# Tuning a nanobody against methyltransferase-like protein 5

How does a binder cover exposed hydrocarbon while satisfying the polar groups beside it? This site on methyltransferase-like protein 5 from Oligohymenophorea mixes isoleucines and a tryptophan with acidic side chains and accessible loop backbone, which can lose favorable bonds to water when covered. All structures and binding outcomes here are computed, with none measured.

Target: MDNFDQGEKDKWILEQHLTPPNIAAQCLTQILDIEEDLETKIIGDFGCGTGMLTAGMIYIGARNVIGFEIDTKYAEISNNGLIEKFEDQSMFDIININLKQWNVKCKIFDIVVMNPPFGTKDEGIDSLFLEKAFQSCNGNVYSMHKSSTRKFLMKKAEQYKYEFILLKQIKFPLPKRFNKYHKKDIGYTDVDFILFKPKK

Starting nanobody: EVQLAESGGGLVEPGGSLRLSCAASGRISSILLMGWGRQAPGKQRELVATIAINGDINYVDSVKGRFTISRDNAKNTVYLQMNSLKPEDTAVYYCNAIVEFSDGSKLFSWGQGTQVTVSS

Structure prediction before any mutation:
């Protein structure tokens, strides 16, 4: 039980980073309605996991998408999946790197999309990803965050001169935290899908 | 259209040094970011180092203290000084860049690569 439970906990922790396809589709539909000329923009996918948002951005018209992922296995899965799906491999790149240590304060991206870790294990990691996006993007930032952090993120956006626009609230399925008496429950958490729009 | 031309690869003994260079050419308004990635056989390409137009530099942990990235903006050229080379540094090294054109459009591009082999 204990050794098997540890392995299951590790899998469930990693699964919290993945964007379900139906949620990705909802978010991408909104991005498509808002953005123009995606084919000429550099797009960053911060914490891309297995590449769901990266692939989705290409599907809706992006042609220069760079995914960043710290987990080597997720980065490999993402890259292999994109190669299998898209003939033109110049449209994307997957970079295995720790975003905490990547420090570029030059506005190189036109759009950033992300579903960062929700901060349940590494407090503040979601706002750190957002700060990295604000520092390196000269356009819109689209991100998913727990609804409970809304007021804090509104303040963060104001600090970086970004407008906070709540696009949709989503019930995000998460496995419940393991304990030895509580198994096989699927929980949900309220997640905001937010457009951070640069002011002027 | 952007062309990245790498040079400086080769065979070197462990502990040795190599200097890579990469020149960007084409109708480029500015180069926002230049850098290097590497790919060993059977492995995914990994980022090694970047240098932004504002001078911000980043390295992956495995090369910190041994590799130094620099750029010459007048020549649209990036350099990678590689010291204290190890067999695990063996890979094809690719130059990369994020360029901006005069109409504001941007492109992320990789070069063709140059082989670095560290072998005793």
């Amino acid at each position: 039980m204990d050794n098997f439970d540890q392995g299951e906990k590790d899998k469930w922790i990693l699964e919290q980073h993945l964007t379900p396809p139906n949620i990705a589709a909802q978010c991408l539909t909104q991005i498509l309605d808002i953005e123009e000329d995606l084919e000429t923009k550099i797009i960053g996918d911060f914490g891309c996991g297995t590449g769901m948002l990266t692939a989705g951005m290409i599907y809706i018209g992006a042609r220069n998408v760079i995914g960043f992922e710290i987990d080597t296995k997720y980065a490999e899965i993402s890259n292999n999946g994109l190669i299998e799906k898209f003939e033109d491999q110049s449209m994307f790149d997957i970079i295995n790197i720790n975003l905490k240590q990547w420090n570029v304060k030059c506005k190189i991206f036109d759009i950033v999309v992300m579903n960062p870790p929700f901060g349940t294990k590494d407090e503040g990691i979601d706002s750190l990803f957002l700060e990295k996006a604000f520092q390196s993007c000269n356009g819109n930032v689209y991100s998913m965050h727990k609804s409970s952090t809304r007021k804090f993120l509104m303040k963060k956006a104001e600090q970086y001169k970004y407008e906070f626009i709540l696009l949709k609230q989503i019930k995000f399925p998460l496995p419940k935290r393991f304990n030895k008496y509580h198994k096989k429950d699927i929980g949900y958490t309220d997640v905001d899908f937010i457009l951070f729009k640069p002011k002027k | 259209e952007v062309q990245l031309a790498e040079s400086g690869g080769g065979l070197v003994e462990p502990g040795g040094s190599l200097r890579l260079s990469c020149a960007a050419s084409g109708r480029i308004s500015s180069i926002l970011l230049m850098g290097w990635g590497r790919q060993a056989p059977g492995k995914q390409r990994e980022l090694v180092a970047t240098i932004a137009i504002n001078g911000d530099i980043n390295y992956v942990d495995s090369v910190k203290g041994r590799f130094t990235i620099s750029r010459d903006n007048a020549k649209n050229t990036v350099y990678l000084q590689m010291n204290s080379l190890k067999p695990e540094d063996t890979a094809v090294y690719y130059c990369n860049a994020i360029v901006e054109f005069s109409d504001g459009s941007k492109l992320f591009s990789w070069g063709q690569g140059t082989q670095v082999t560290v072998s005793s």

Numbering is sequential along each chain, not an antibody scheme. Each step mutates the best design so far, initially the starting nanobody, and is compared with it.

## Step 1: D56E

Is D56E, in CDR2, enhancing, neutral or detrimental for affinity?

Prediction: Detrimental. The longer acid keeps the hydrogen bond to target K105's backbone and reaches target V104, but binder L47 loses target I95. The extra length may shift the fit. D56 stays.

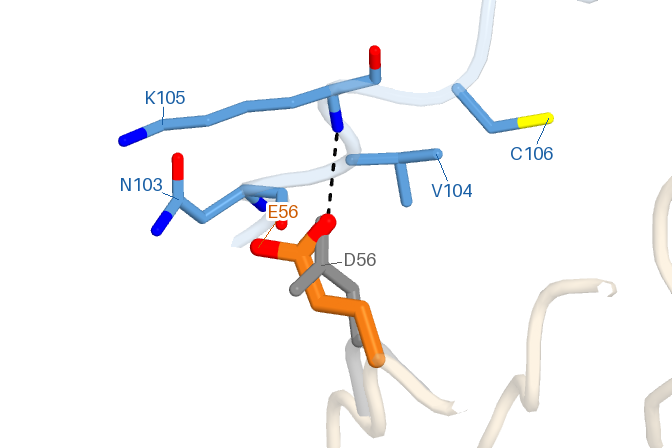
D56E near target V104 and K105, with the old side chain gray, the new one orange and target residues blue. Dashes in these pictures mark polar contacts in a single prediction; the text follows the consensus of the predictions, so the two can differ.

## Step 2: L32V

Does the nanobody bind better with L32V in CDR1?

Prediction: No, worse. Leucine and the shorter, branched valine both rest against target I108, so the contacts leave the decline unexplained. L32 stays.

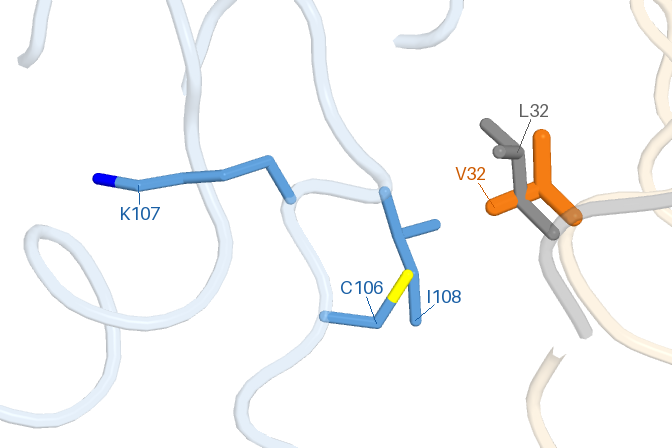
L32V beside target I108.

## Step 3: N58G

Will N58G, in CDR2, make binding worse?

Prediction: Yes, worse. Asparagine lies against target W102 and N103 and hydrogen-bonds to the N103 backbone. Glycine, lacking a side chain, holds no lasting contact, which probably explains the loss. It is discarded.

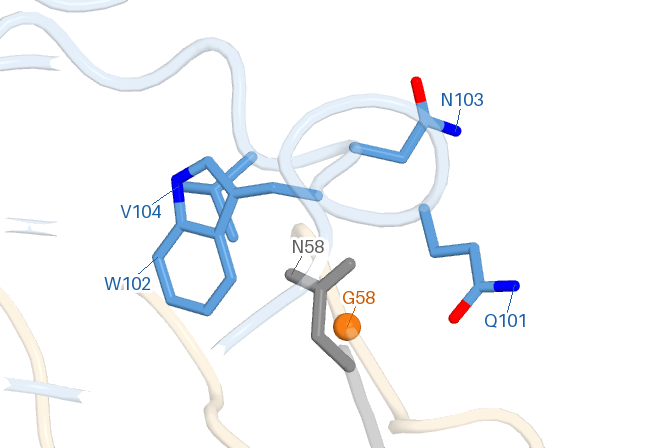
N58G near target W102 and N103.

## Step 4: N58Y

Is binding impaired by N58Y?

Prediction: Not at all; it is enhanced. Tyrosine gives up the bond to target N103 but spreads across target I97, Q101 and W102, a plausible match for an aromatic ring. Binder L33 and D56 gain packing while L32 and Q44 lose some. Y58 is carried forward.

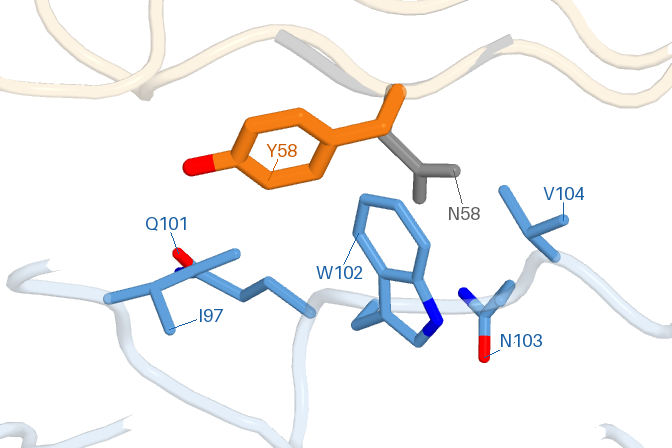
N58Y near target I97, Q101 and W102.

## Step 5: I98M

Does I98M, in CDR3, outperform the best design so far?

Prediction: No, they perform alike. Flexible methionine covers the same hydrophobic target residues as isoleucine, I42 and I108. Binder L32 replaces L33 against I108, and binder W110 loses packing with target D93. I98 stays.

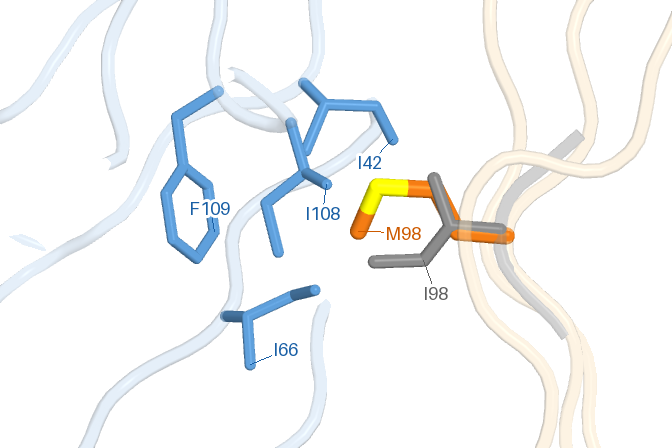
I98M beside target I42 and I108.

## Step 6: A52D

How would you classify A52D, in CDR2: enhancing, neutral or detrimental?

Prediction: Neutral. Aspartate keeps alanine's contact with target C106 and adds a hydrogen bond to target K105's backbone. Binder D56 loses its own bond to that backbone, so the changes may cancel. A52 stays.

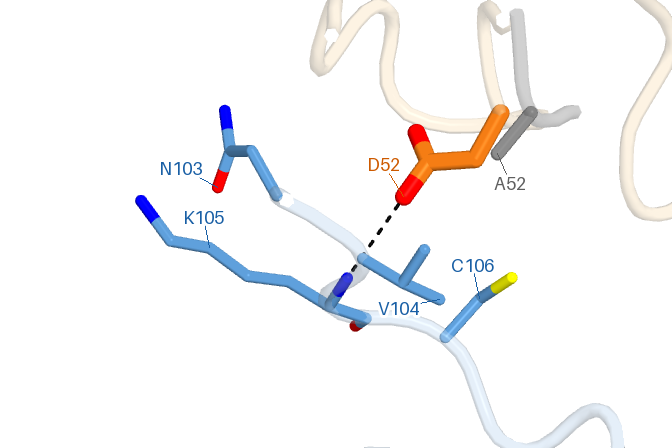
A52D beside target K105 and C106.

## Step 7: L33Y

Does the nanobody bind better with L33Y in CDR1?

Prediction: No, much worse. Leucine touches target W102 and I108, whereas tyrosine keeps only I108. Binder K106 also loses its hydrogen bond to the I108 backbone. A rigid ring may fit this space poorly. L33 stays.

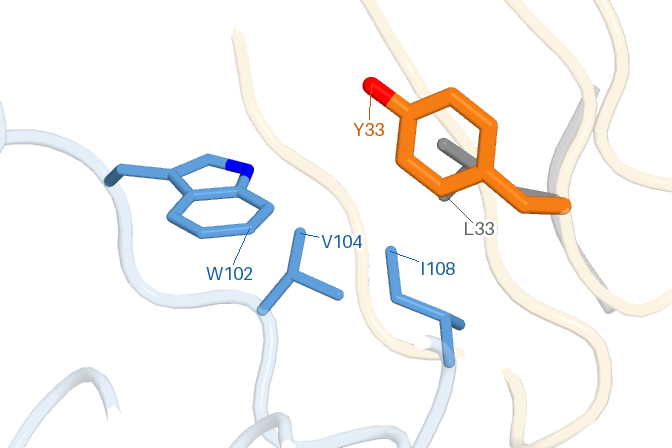
L33Y near target W102 and I108.

## Step 8: L33F and S105N

Will L33F together with S105N, in CDR3, weaken binding?

Prediction: Yes, greatly. Binder position 105 still touches target T40. Phenylalanine repeats tyrosine's losses: the contact with target W102 and binder K106's bond to target I108. This suggests the ring is at fault, though S105N is never tested alone. Neither is kept.

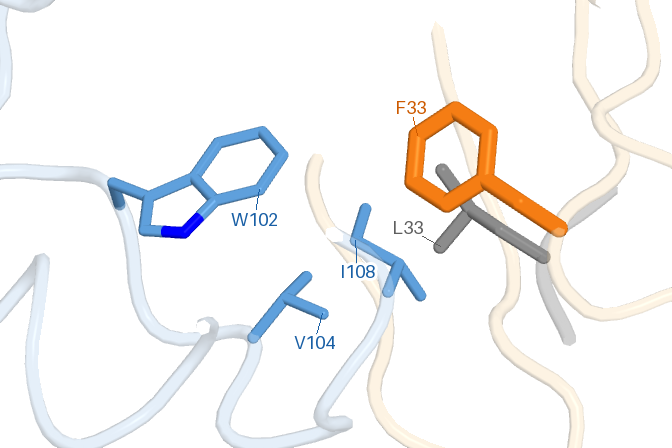
L33F near target W102 and I108.

## Step 9: D56F and Y58F

Is binding impaired by D56F with Y58F?

Prediction: Yes, severely. F56 spreads over target W102, N103 and V104 but cannot keep aspartate's bond to the K105 backbone. F58, without the hydroxyl, retains only target I97. Binder D61 and W110 lose hydrogen bonds to target Q101 and D93, respectively. The blame cannot be divided, and both mutations are dropped.

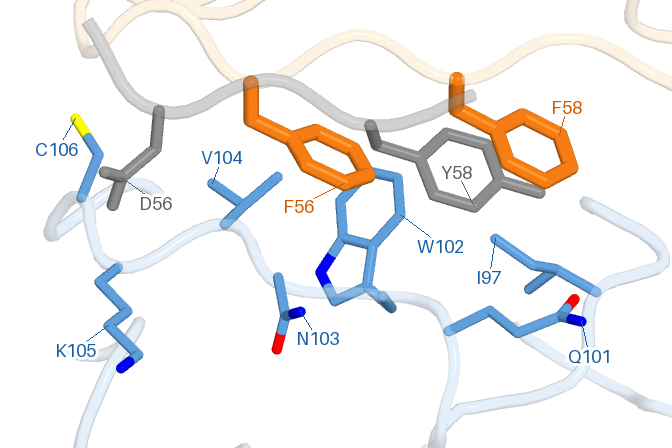
D56F and Y58F along target I97 and Q101 to C106.

## Step 10: N54I and S105Q

Does N54I, in CDR2, combined with S105Q outperform the best design so far?

Prediction: No, it underperforms by far. Binder position 54 shifts from target C106 to K105, while position 105 stays against target T40. Other contacts rearrange, with binder I98 losing target I42 and binder L33 moving from target I108 to V104. Neither mutation is isolated, so the cause is uncertain. Both are dropped.

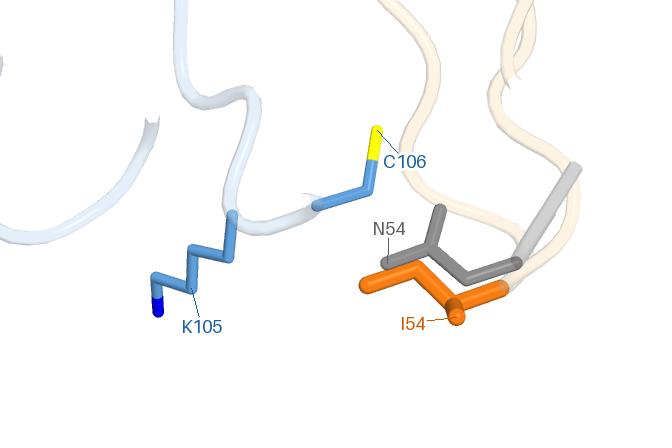
N54I beside target K105 and C106.

## Step 11: A52D and I98M

Are A52D and I98M together enhancing, neutral or detrimental?

Prediction: Enhancing. As before, D52 takes over binder D56's bond to the target K105 backbone, and M98 covers target I42 and I108. Binder R45 now forms a backbone-to-backbone hydrogen bond with target N96, while binder K106 loses one with target T40. Each mutation alone is predicted to be neutral, so the pair may subtly reseat the nanobody. Both are carried forward.

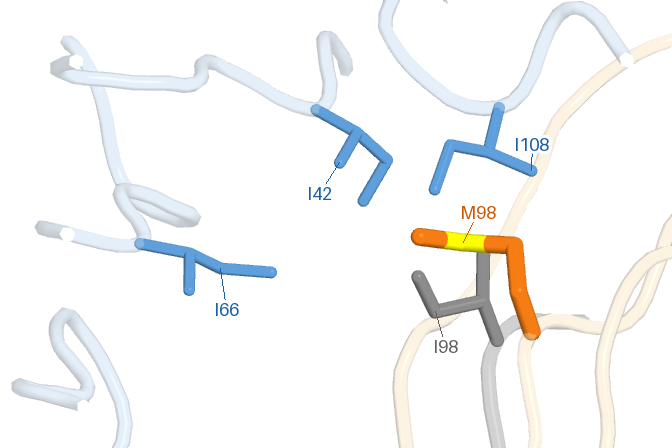
I98M beside target I42, I66 and I108.

## Step 12: F108W

Does the nanobody bind better with F108W in CDR3?

Prediction: Yes, better. Phenylalanine touches only target I66 at this stage. Tryptophan keeps it, extends to target D93 and I95, and hydrogen-bonds to D93. The indole's broad face and NH donor probably suit this mix of hydrocarbon and acid. W108 is carried forward.

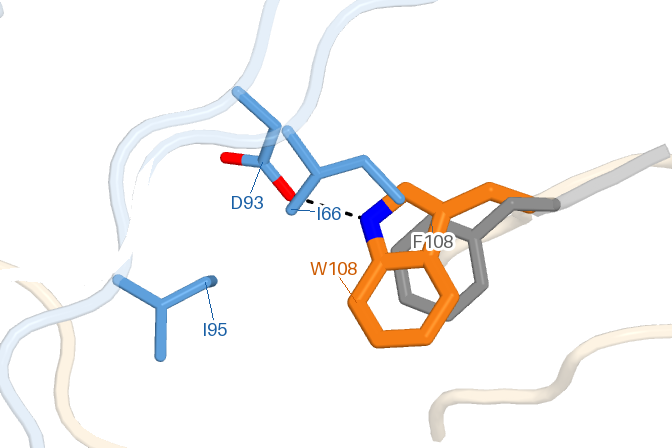
F108W beside target I66, D93 and I95.

## Step 13: N54M

Will N54M make binding worse?

Prediction: No, it is about equal. Asparagine now hydrogen-bonds to target K105's backbone, whereas methionine only grazes K105 and target C106. The bond seems dispensable, perhaps because binder D52 engages the same backbone. N54 stays.

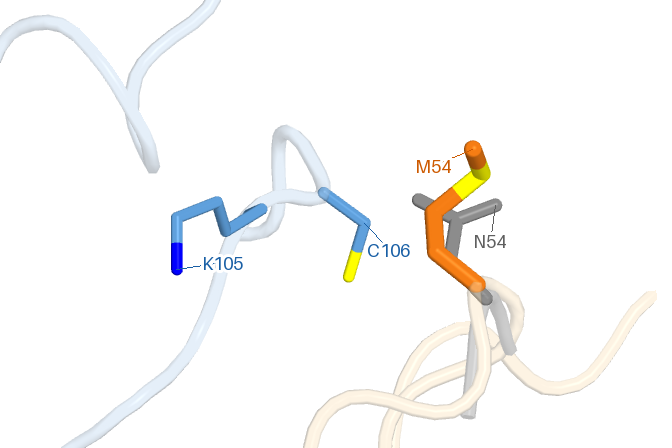
N54M near target K105 and C106.

## Step 14: Y58S

Is binding impaired by Y58S?

Prediction: No, it is preserved. Serine loses target I97 and Q101 but keeps W102 and bonds to the N103 backbone, as asparagine did. Binder L47 and T50 lose their contacts with W102. In this background, the polar bond may offset reduced packing. Y58 stays.

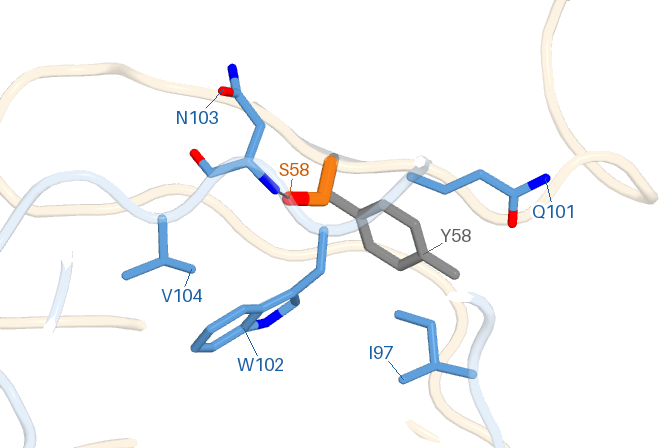
Y58S near target I97, W102 and N103.

## Step 15: L32S

Does L32S outperform the best design so far?

Prediction: No, they perform alike. Serine merely brushes target C106 and I108, where leucine sits against I108, and binder I53 loses C106. The contacts do not explain why serine is tolerated when valine, in the starting design, is not. L32 stays.

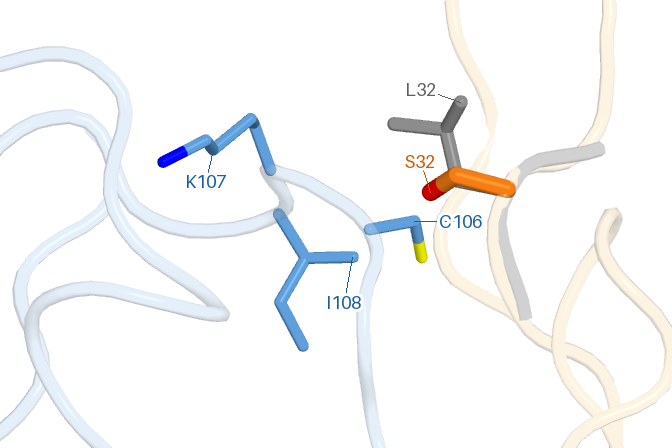
L32S near target C106 and I108.

## Step 16: D56L

Is D56L enhancing, neutral or detrimental?

Prediction: Neutral. Aspartate now lies against target N103 and K105 and forms a salt bridge with K105. Leucine keeps the packing without the charge, suggesting that the bridge adds little net benefit. D56 stays.

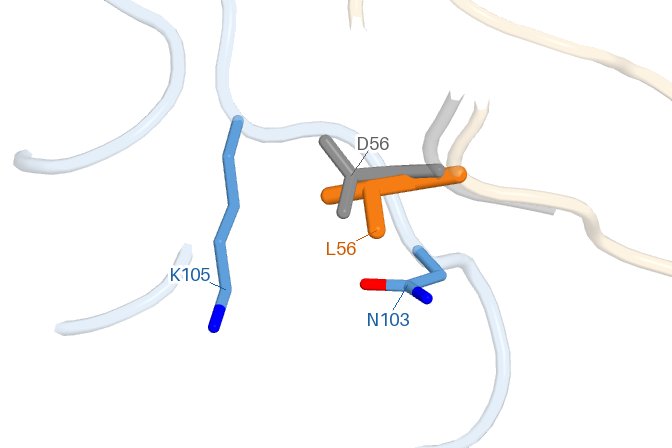
D56L beside target N103 and K105.

## Step 17: I57L

Does the nanobody bind better with I57L in CDR2?

Prediction: No, about the same. Both residues hydrogen-bond to target N103 through their own backbone, which probably makes the side-chain swap unimportant. I57 stays.

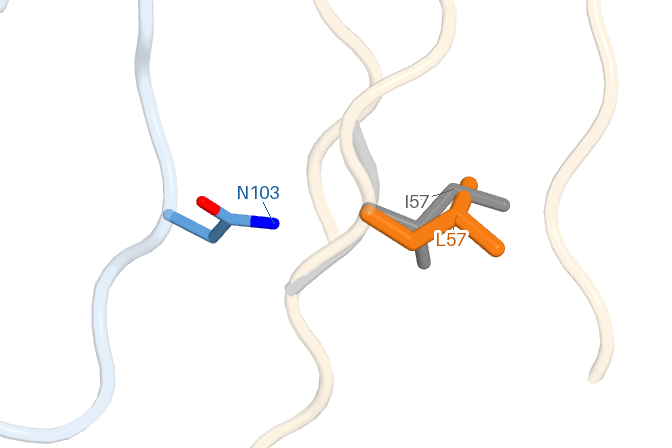
I57L near target N103.

## What this target wants

The best design overall comes from step 12 and carries A52D, N58Y, I98M and F108W. It is predicted to bind far better than the start, with a confidently modelled interface.

Final nanobody: EVQLAESGGGLVEPGGSLRLSCAASGRISSILLMGWGRQAPGKQRELVATIDINGDIYYVDSVKGRFTISRDNAKNTVYLQMNSLKPEDTAVYYCNAMVEFSDGSKLWSWGQGTQVTVSS

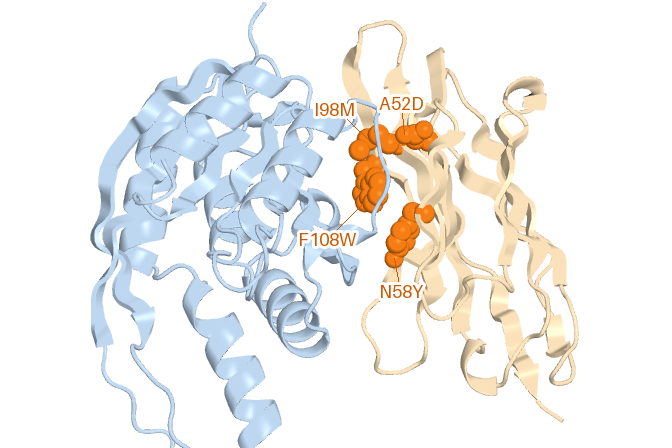
The final complex, with the target pale blue, the binder pale orange and side chains that differ from the start as orange spheres.

The predictions favor tryptophan at binder 108, covering target I66 and I95 while bonding to D93. They favor aspartate at binder 52, against the target K105 backbone, paired with methionine at binder 98, against target I42 and I108. Binder 58 needs a side chain that reaches target W102: tyrosine is favored over asparagine, and serine matches it in the later design. Binder 33 prefers leucine, beside target I108.

Around these positions, binder framework residues Q44, R45, L47 and W110 hold target residues 93 to 97, and binder K106 forms a salt bridge with target D110. In the final background, the binder tolerates M54, S32, L56 or L57 individually.

The predictions argue against aromatic rings at binder 33, glycine at 58 and, at least in the starting design, V32 and E56. They also disfavor the pairs D56F with Y58F and N54I with S105Q.